Minibinder design against a Bacilli shikimate kinase

The target was a shikimate kinase from Bacilli, an enzyme that phosphorylates shikimate on the route to the aromatic amino acids.

Target sequence: MRIQIIGGSGTGKSTLGKWIGQQEGIPWIDTDHYLWKDRTFTEKRSIAERYALYRSDIEQHRHYIVSGSVFSWNPDGFADRELLVFLRLNEDMRMERLIQREQARYPDFTGSNEFLDWCRTYLTATDPAMIGTLAEHRFQMEQSVSPIIQIDAALPTDVIYRHIKSAYETLSEA

Starting minibinder, 70 residues: RRTREEVLRLLEEQGYSLDEATENMTLAENAERFKRDNGLEDVSEREVGAAILRYFNARGITAPGARAAR

Folding the sequences together gives this model.
Amino acid sequence: MRIQIIGGSGTGKSTLGKWIGQQEGIPWIDTDHYLWKDRTFTEKRSIAERYALYRSDIEQHRHYIVSGSVFSWNPDGFADRELLVFLRLNEDMRMERLIQREQARYPDFTGSNEFLDWCRTYLTATDPAMIGTLAEHRFQMEQSVSPIIQIDAALPTDVIYRHIKSAYETLSEA
Amino acid sequence: RRTREEVLRLLEEQGYSLDEATENMTLAENAERFKRDNGLEDVSEREVGAAILRYFNARGITAPGARAAR
Repeated sequence: MRIQIIGGSGTGKSTLGKWIGQQEGIPWIDTDHYLWKDRTFTEKRSIAERYALYRSDIEQHRHYIVSGSVFSWNPDGFADRELLVFLRLNEDMRMERLIQREQARYPDFTGSNEFLDWCRTYLTATDPAMIGTLAEHRFQMEQSVSPIIQIDAALPTDVIYRHIKSAYETLSEA
Repeated sequence: RRTREEVLRLLEEQGYSLDEATENMTLAENAERFKRDNGLEDVSEREVGAAILRYFNARGITAPGARAAR
């Protein structure tokens, strides 16, 4: 089983990836792990370094759940993927989840910040190279050689998992 | 026979029924229903499932079904 999960910030792709990894007994890999040089979150790794670390981790596993996208780092990063899961969520619900997360993280949060302003552009951003936008997700899906399933992220995690597993099994050659 | 192209043509001509039952059905269940309703018993579940999934993706429909299109 080699599955990738993508979706806008606030769709719960990391929570889902972790949960599926636990249910299937396979490694869960979060691409956010590769973004920062260290735990200060002040300096991003170069794209080449991010991809090299990702490839080193993936090569060790016959099976994986990856949450996040590496497509803009290198289109070949998902060449052995068996299923692409695209999580969709109503924009008002997605932004509500993000606001709640920011409020929990920052005690002095006033209801908006630059990160949330950026998140609000998910649907309207046009550059397909910009990670975390619908434009990038659509471009990645257009280039996908694996099957794609689009799932409503408002559904309970166990329901989402049931649909992913059914799609995986139906589309697999047994 | 019947191929993915033929199954897609049937989906486009008839439209896939997007009712409350479809909303709760897995891809395997959708494929079985479509095969039964259209006399496609000799086409594999895999091919019918792939065709249904491509039909959904082309229209922005989430599995399980219509909620994302609304």

The site lay near the target's C-terminus. It comprised a strand from I148 to D152, the neighbouring strand residue R88, a loop carrying A154 and L155, and a helix running through H163, S166, A167, T170 and L171, with E173 just beyond. The binder met it with its second and third helices and adjoining loops.

All structures and binding outcomes here came from computation, and none from experiment. Each candidate was compared with the parent sequence, meaning the best design up to that point.

1. The mutation N57->L replaced an asparagine in the binder's third helix that hydrogen-bonded to the backbone of target I148. The candidate was far inferior by the score and was dropped. It had no reliable modelled placement on the target. Leucine cannot make that hydrogen bond, which suggested that the exposed strand backbone needed a polar partner.

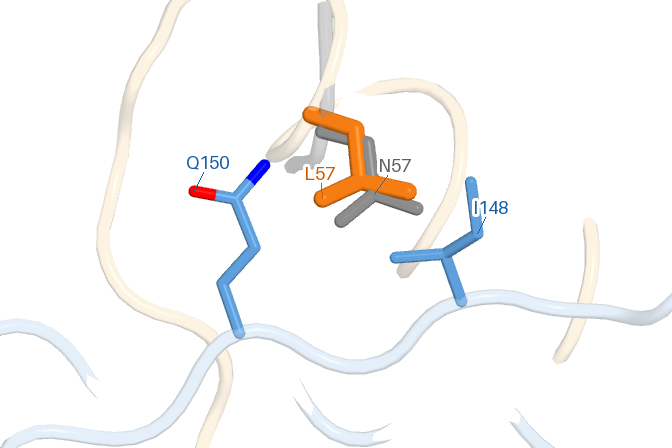
Binder N57->L beside target I148 and Q150, with the old side chain in gray, the new one in orange and target residues in blue. Here and below, any dashes link polar atoms that lie close in one sampled model; the text goes by what most predictions agree on, which may be fewer bonds.

2. Binder T26, in the loop before the second helix, rested against target S166 and hydrogen-bonded to it. With T26->V, predicted binding was greatly reduced, and the parent sequence stayed. The binder's position became uncertain. Valine has nearly the shape of threonine but lacks its hydroxyl, so the missing hydrogen bond was the likely cause.

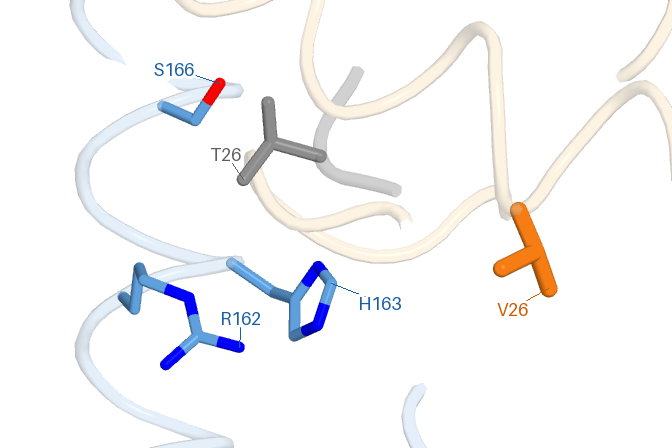
Binder T26->V with target R162, H163 and S166.

3. E45->N altered a third-helix glutamate that only grazed target T170. This candidate was expected to be a stronger binder and became the parent sequence. The asparagine also just grazed T170, while binder N57 gained packing on target I148 and binder R46 stopped packing on E173. Removing a negative charge near the target's acidic C-terminal end may have helped, but the contacts gave no clear explanation.

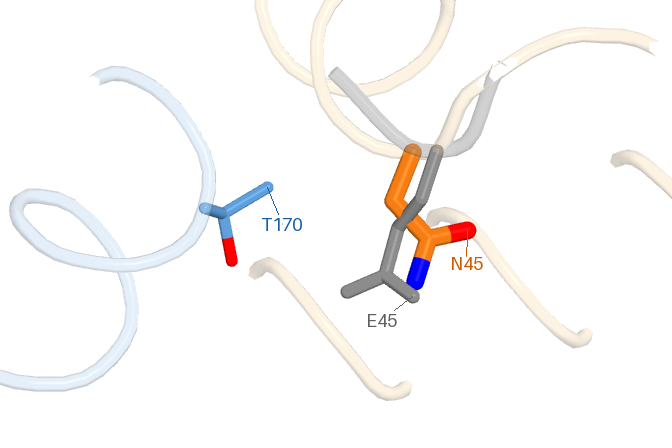
Binder E45->N near target T170.

4. T26->V was tried on the parent sequence carrying N45, where the threonine lay against target R162 and S166 and hydrogen-bonded to the serine. The mutation was expected to reduce affinity sharply and was not kept. Again no dependable bound arrangement emerged, consistent with a need for the hydroxyl.

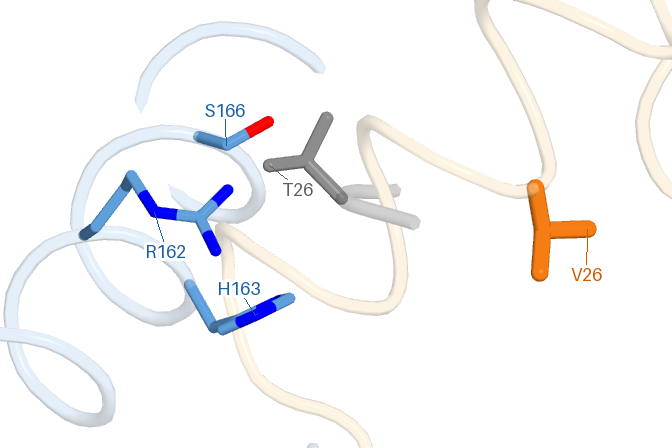
Binder T26->V alongside target R162, H163 and S166.

5. A31->V enlarged a second-helix residue that had no consistent contact with the target. Predicted binding was essentially unchanged, so the alanine remained. The valine brushed target T170, and binder N45 picked up a hydrogen bond to E173. The position seemed to have room for a larger group but little to gain from it.

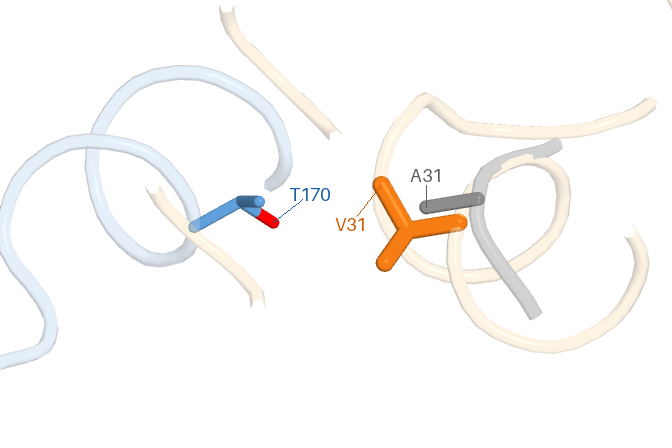
Binder A31->V near target T170.

6. In the binder's C-terminal loop, P64 sat against target H163. The P64->L candidate was inferior by the score and was set aside. The leucine packed on target I149 and hydrogen-bonded to H163 through its backbone. These contacts may not have made up for losing the proline ring, which restricts the backbone and could have helped shape the loop.

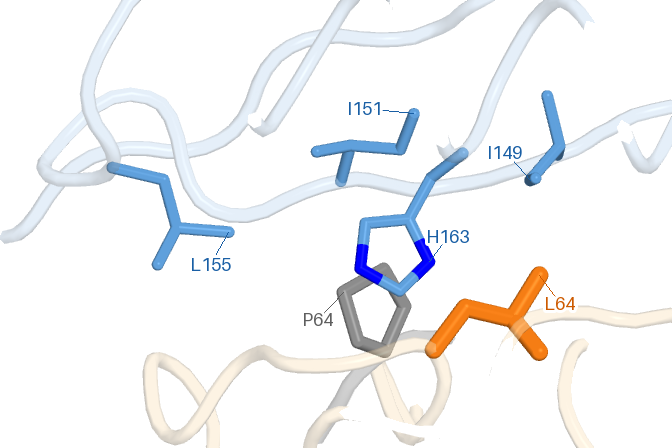
Binder P64->L among target I149, I151, L155 and H163.

7. T26->I put a larger nonpolar side chain in place of the threonine that touched target R162 and hydrogen-bonded to S166. The result was expected to be a much weaker binder, and the parent sequence was retained. The complex could not be modelled with confidence. Isoleucine, like valine, keeps threonine's branching but offers no hydroxyl, and extra hydrophobic bulk was apparently no substitute.

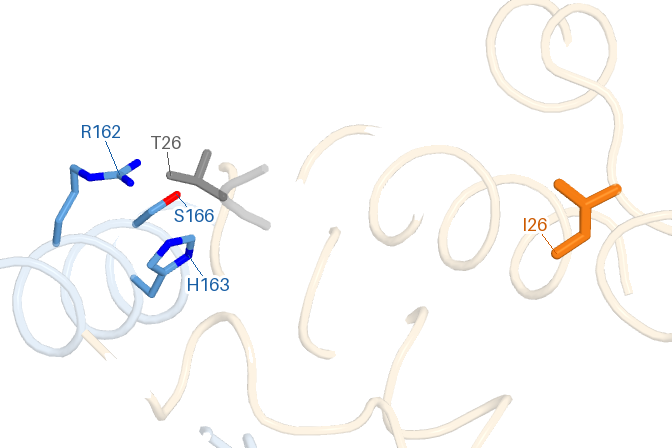
Binder T26->I with target R162, H163 and S166.

8. Binder L53, in the third helix, packed against target I149 and L171. L53->E was far inferior by the score and went no further. No trustworthy binding geometry was found. Glutamate would bring a charge against two hydrocarbon side chains, probably losing water without gaining a partner.

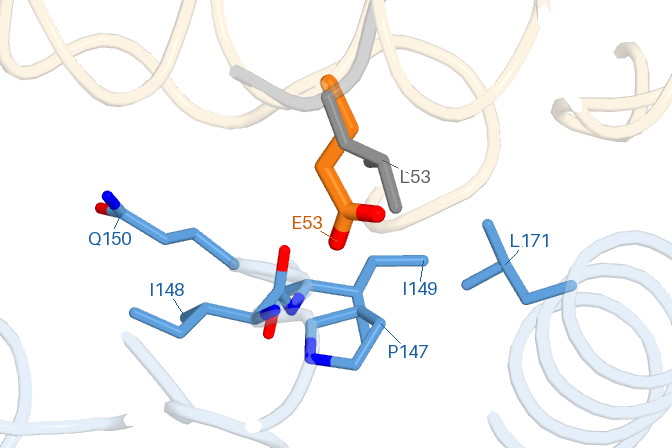
Binder L53->E facing target P147, I148, I149, Q150 and L171.

9. The mutation T62->V changed a loop threonine that lay against target R88, Q150 and I151. Predicted binding was improved, and V62 joined N45 in the parent sequence. The valine packed along Q150, I151 and D152 and no longer on R88. Unlike T26, this threonine had shown no hydrogen bond to the target, so exchanging its hydroxyl for a methyl group plausibly gave a better fit to the strand at little cost.

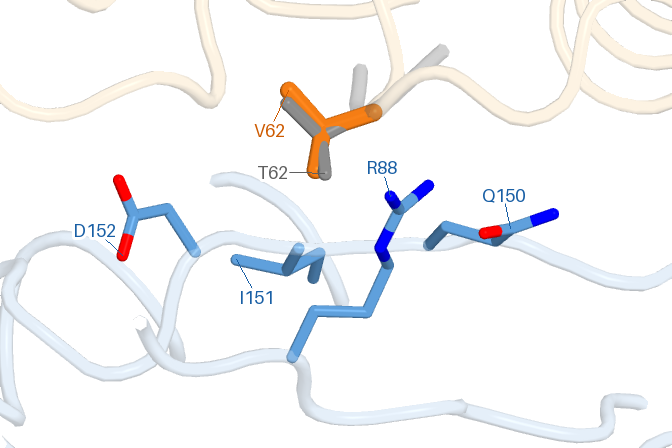
Binder T62->V beside target R88, Q150, I151 and D152.

10. T26->V was next made with both N45 and V62 present, the threonine still contacting target R162 and hydrogen-bonding to S166. Predicted binding was heavily reduced, and T26 was kept. The placement of the binder was once more unreliable. The gain at position 62 evidently did not offset what was lost at S166.

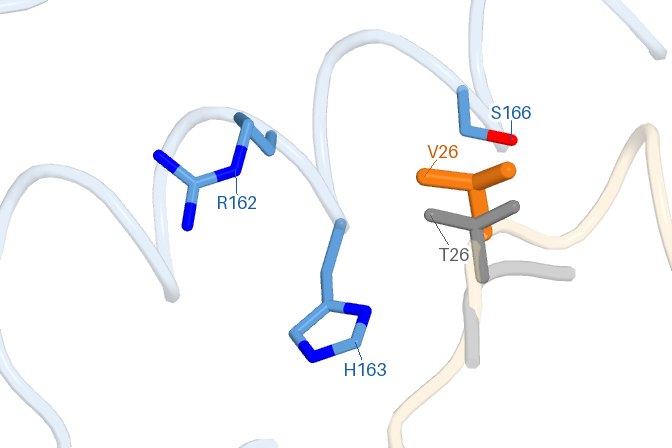
Binder T26->V next to target R162, H163 and S166.

11. Binder A63 packed on target I149 and formed a backbone-to-backbone hydrogen bond with Q150. A63->M was expected to reduce affinity and was not adopted. Methionine kept those contacts, reached I151 and H163, and added a backbone bond to D152. However, binder G65 lost its hydrogen bond to H163, and binder A66 lost its contacts with I151 and D152. The long side chain seemed to take up space that the following loop residues had used.

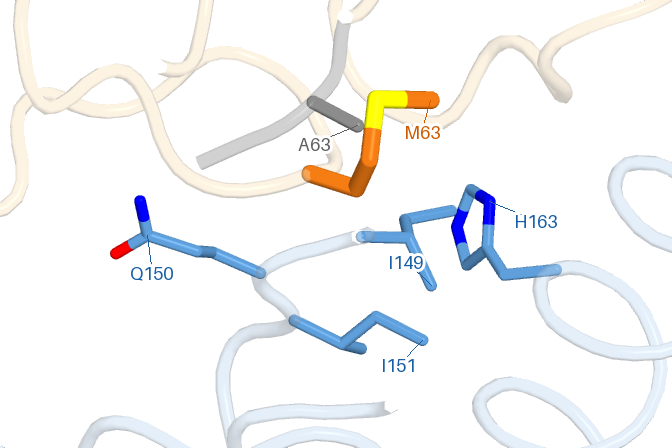
Binder A63->M among target I149, Q150, I151 and H163.

12. A50->L lengthened a third-helix side chain that made only light contact with target L171. By the score the candidate was inferior, so the parent sequence stood. The leucine packed on target P147 and L171. That added packing did not explain the decline, though a bulkier residue might have hindered the seating of the helix.

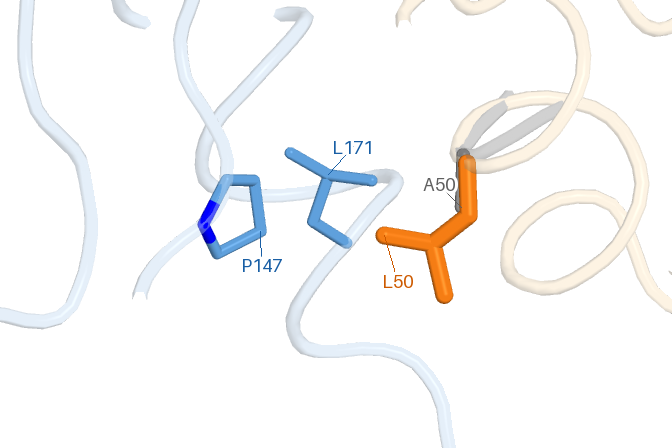
Binder A50->L beside target P147 and L171.

13. Binder E23 was a loop residue with no regular target contact. E23->V was expected to give a weaker binder and was discarded. The valine also stayed clear of the target, but binder N57 lost a hydrogen bond to Q150, G65 lost its bond to H163, and A66 came off I151. The effect was presumably indirect, perhaps through the shape of the loop leading to T26.

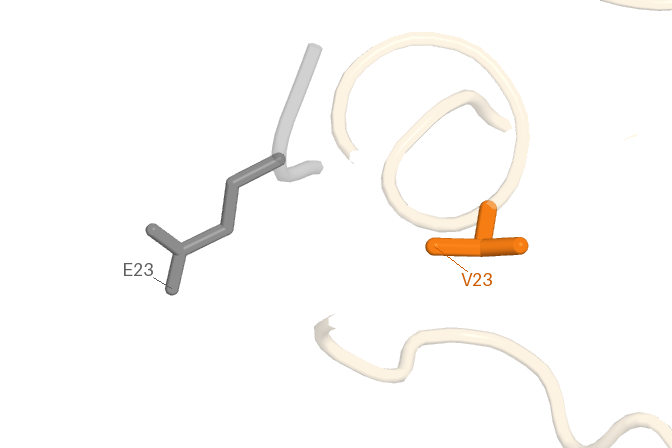
Binder E23->V, with no target residue close enough to be drawn.

14. G65->A added a methyl group to the loop glycine whose backbone hydrogen-bonded to target H163. Predicted binding was much reduced, and the glycine was retained. The alanine lacked that bond and only skimmed target L155, while binder A66 lost its hold on I151, D152 and H163. The loop probably relied on a backbone conformation or a close approach that glycine allows more readily.

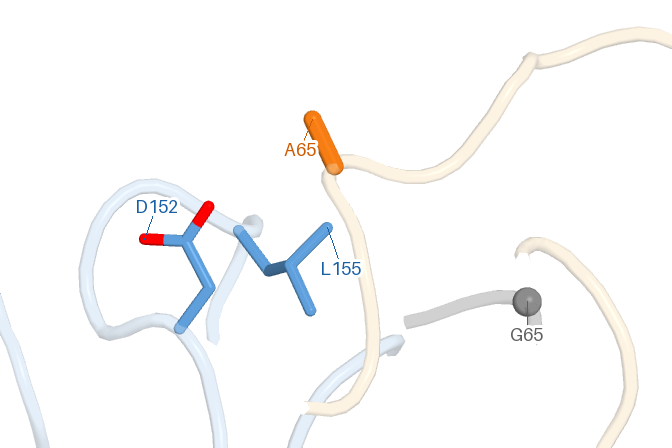
Binder G65->A near target D152 and L155.

15. In the third helix, binder R46 lay against target L171. The R46->L candidate was far inferior by the score and was not carried forward. Leucine still packed on L171 and also contacted E173, including through a backbone hydrogen bond, but binder G65 and A66 lost their bonds to H163 and D152. The binder may have shifted at the loop's expense. Losing a positive charge near E173 could also have mattered, although the parent sequence showed no salt bridge there.

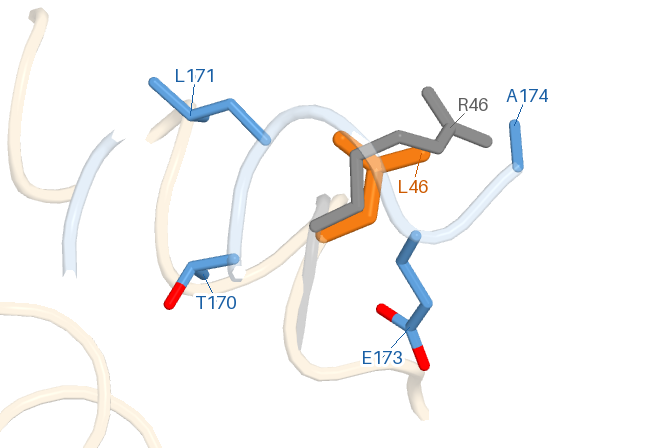
Binder R46->L with target T170, L171, E173 and A174.

16. Binder A66 nestled against target I151 and H163, with its backbone hydrogen-bonded to that of D152. A66->V was expected to reduce affinity, leaving the parent sequence in place. The valine made no lasting target contact. Binder G65 lost its bond to H163, and binder A68 let go of D152 and A154. A branched side chain was probably too large for this spot and displaced the end of the loop.

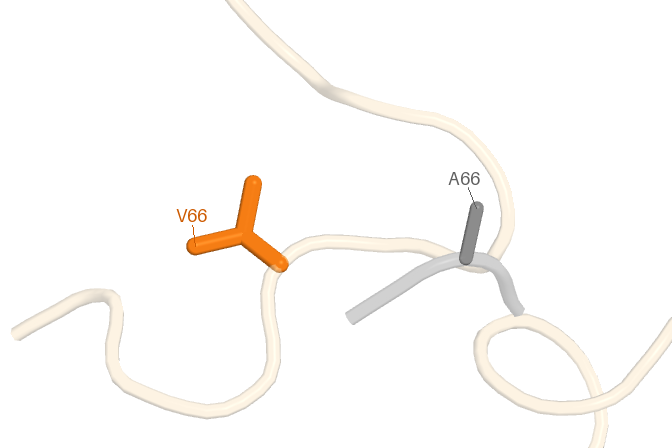
Binder A66->V, with no target residue near enough to appear.

17. E23->G removed the side chain of the loop glutamate that had no stable contact with the target. The candidate was expected to be a weaker binder and was dropped. Glycine made no steady contact either, and binder A66 lost its interactions with I151, D152 and H163. Since valine and glycine both fared worse, the glutamate may have supported the binder's own conformation, though the contacts did not show how.

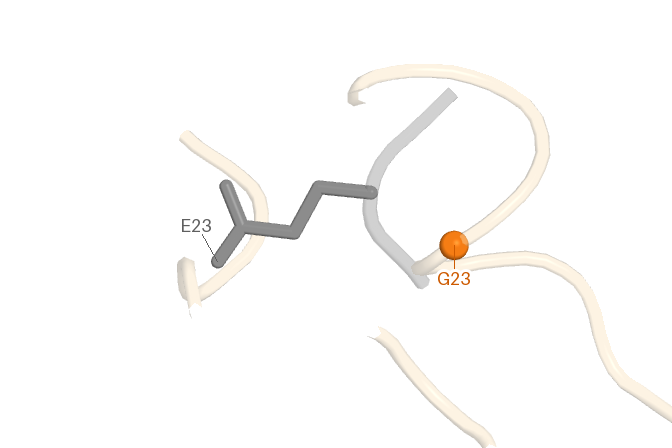
Binder E23->G, with no target residue within drawing range.

18. I61->E introduced a charge at a loop position that lightly touched target R88 and Q150. The two designs were about level by the score, and the parent sequence was kept. Glutamate made the same faint contacts and formed no salt bridge with R88. This position probably tolerated a charge because it lay at the edge of the interface.

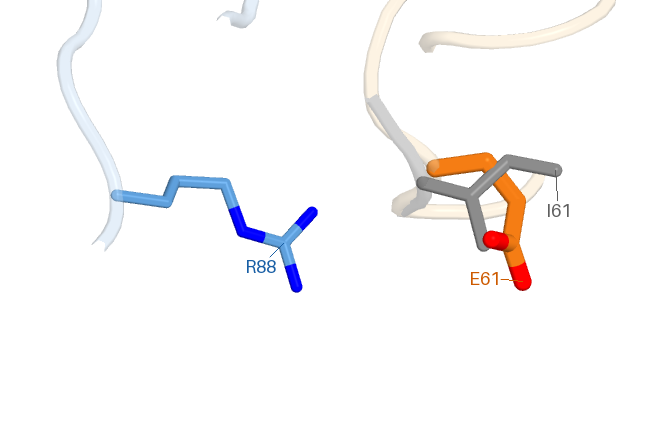
Binder I61->E near target R88.

The best design overall was candidate 9, carrying E45->N and T62->V. It had a confidently modelled interface and was expected to be a much stronger binder than the starting design.

Final sequence: RRTREEVLRLLEEQGYSLDEATENMTLAENAERFKRDNGLEDVSNREVGAAILRYFNARGIVAPGARAAR

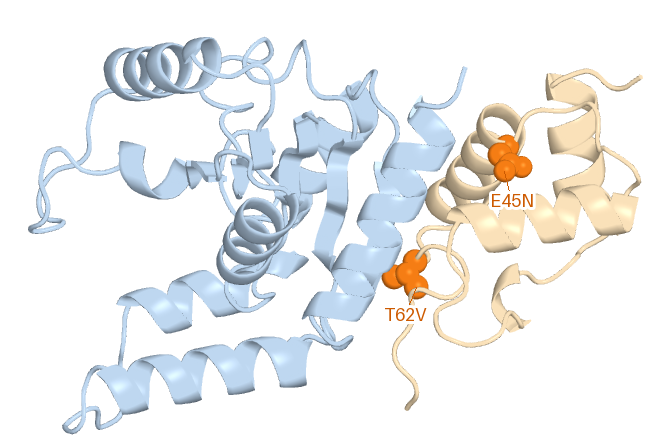
The whole final complex, with the target in pale blue, the binder in pale orange and the side chains that differ from the start as orange spheres.

The predictions favored a binder with polar anchors around a nonpolar centre. The anchors were the hydroxyl of binder T26 at target S166 and the amide of N57 at the I148 backbone and Q150. Between them, binder L53 covered I149, and L27, which was never varied, covered A167, T170 and L171. Arginine was preferred to leucine at binder position 46, and asparagine to glutamate at 45.

Along target Q150 to D152 and H163, the predictions favored a close-fitting loop, with nonpolar V62, proline at 64 and small residues at A63, G65 and A66 that let the backbone form hydrogen bonds. They disfavored nonpolar replacements for either anchor, a negative charge at 53, added bulk at 50, 63, 65 or 66, and valine or glycine in place of E23. The mutations tried at 31 and 61 made little difference, and extra contacts at a mutated residue did not by themselves improve predicted binding.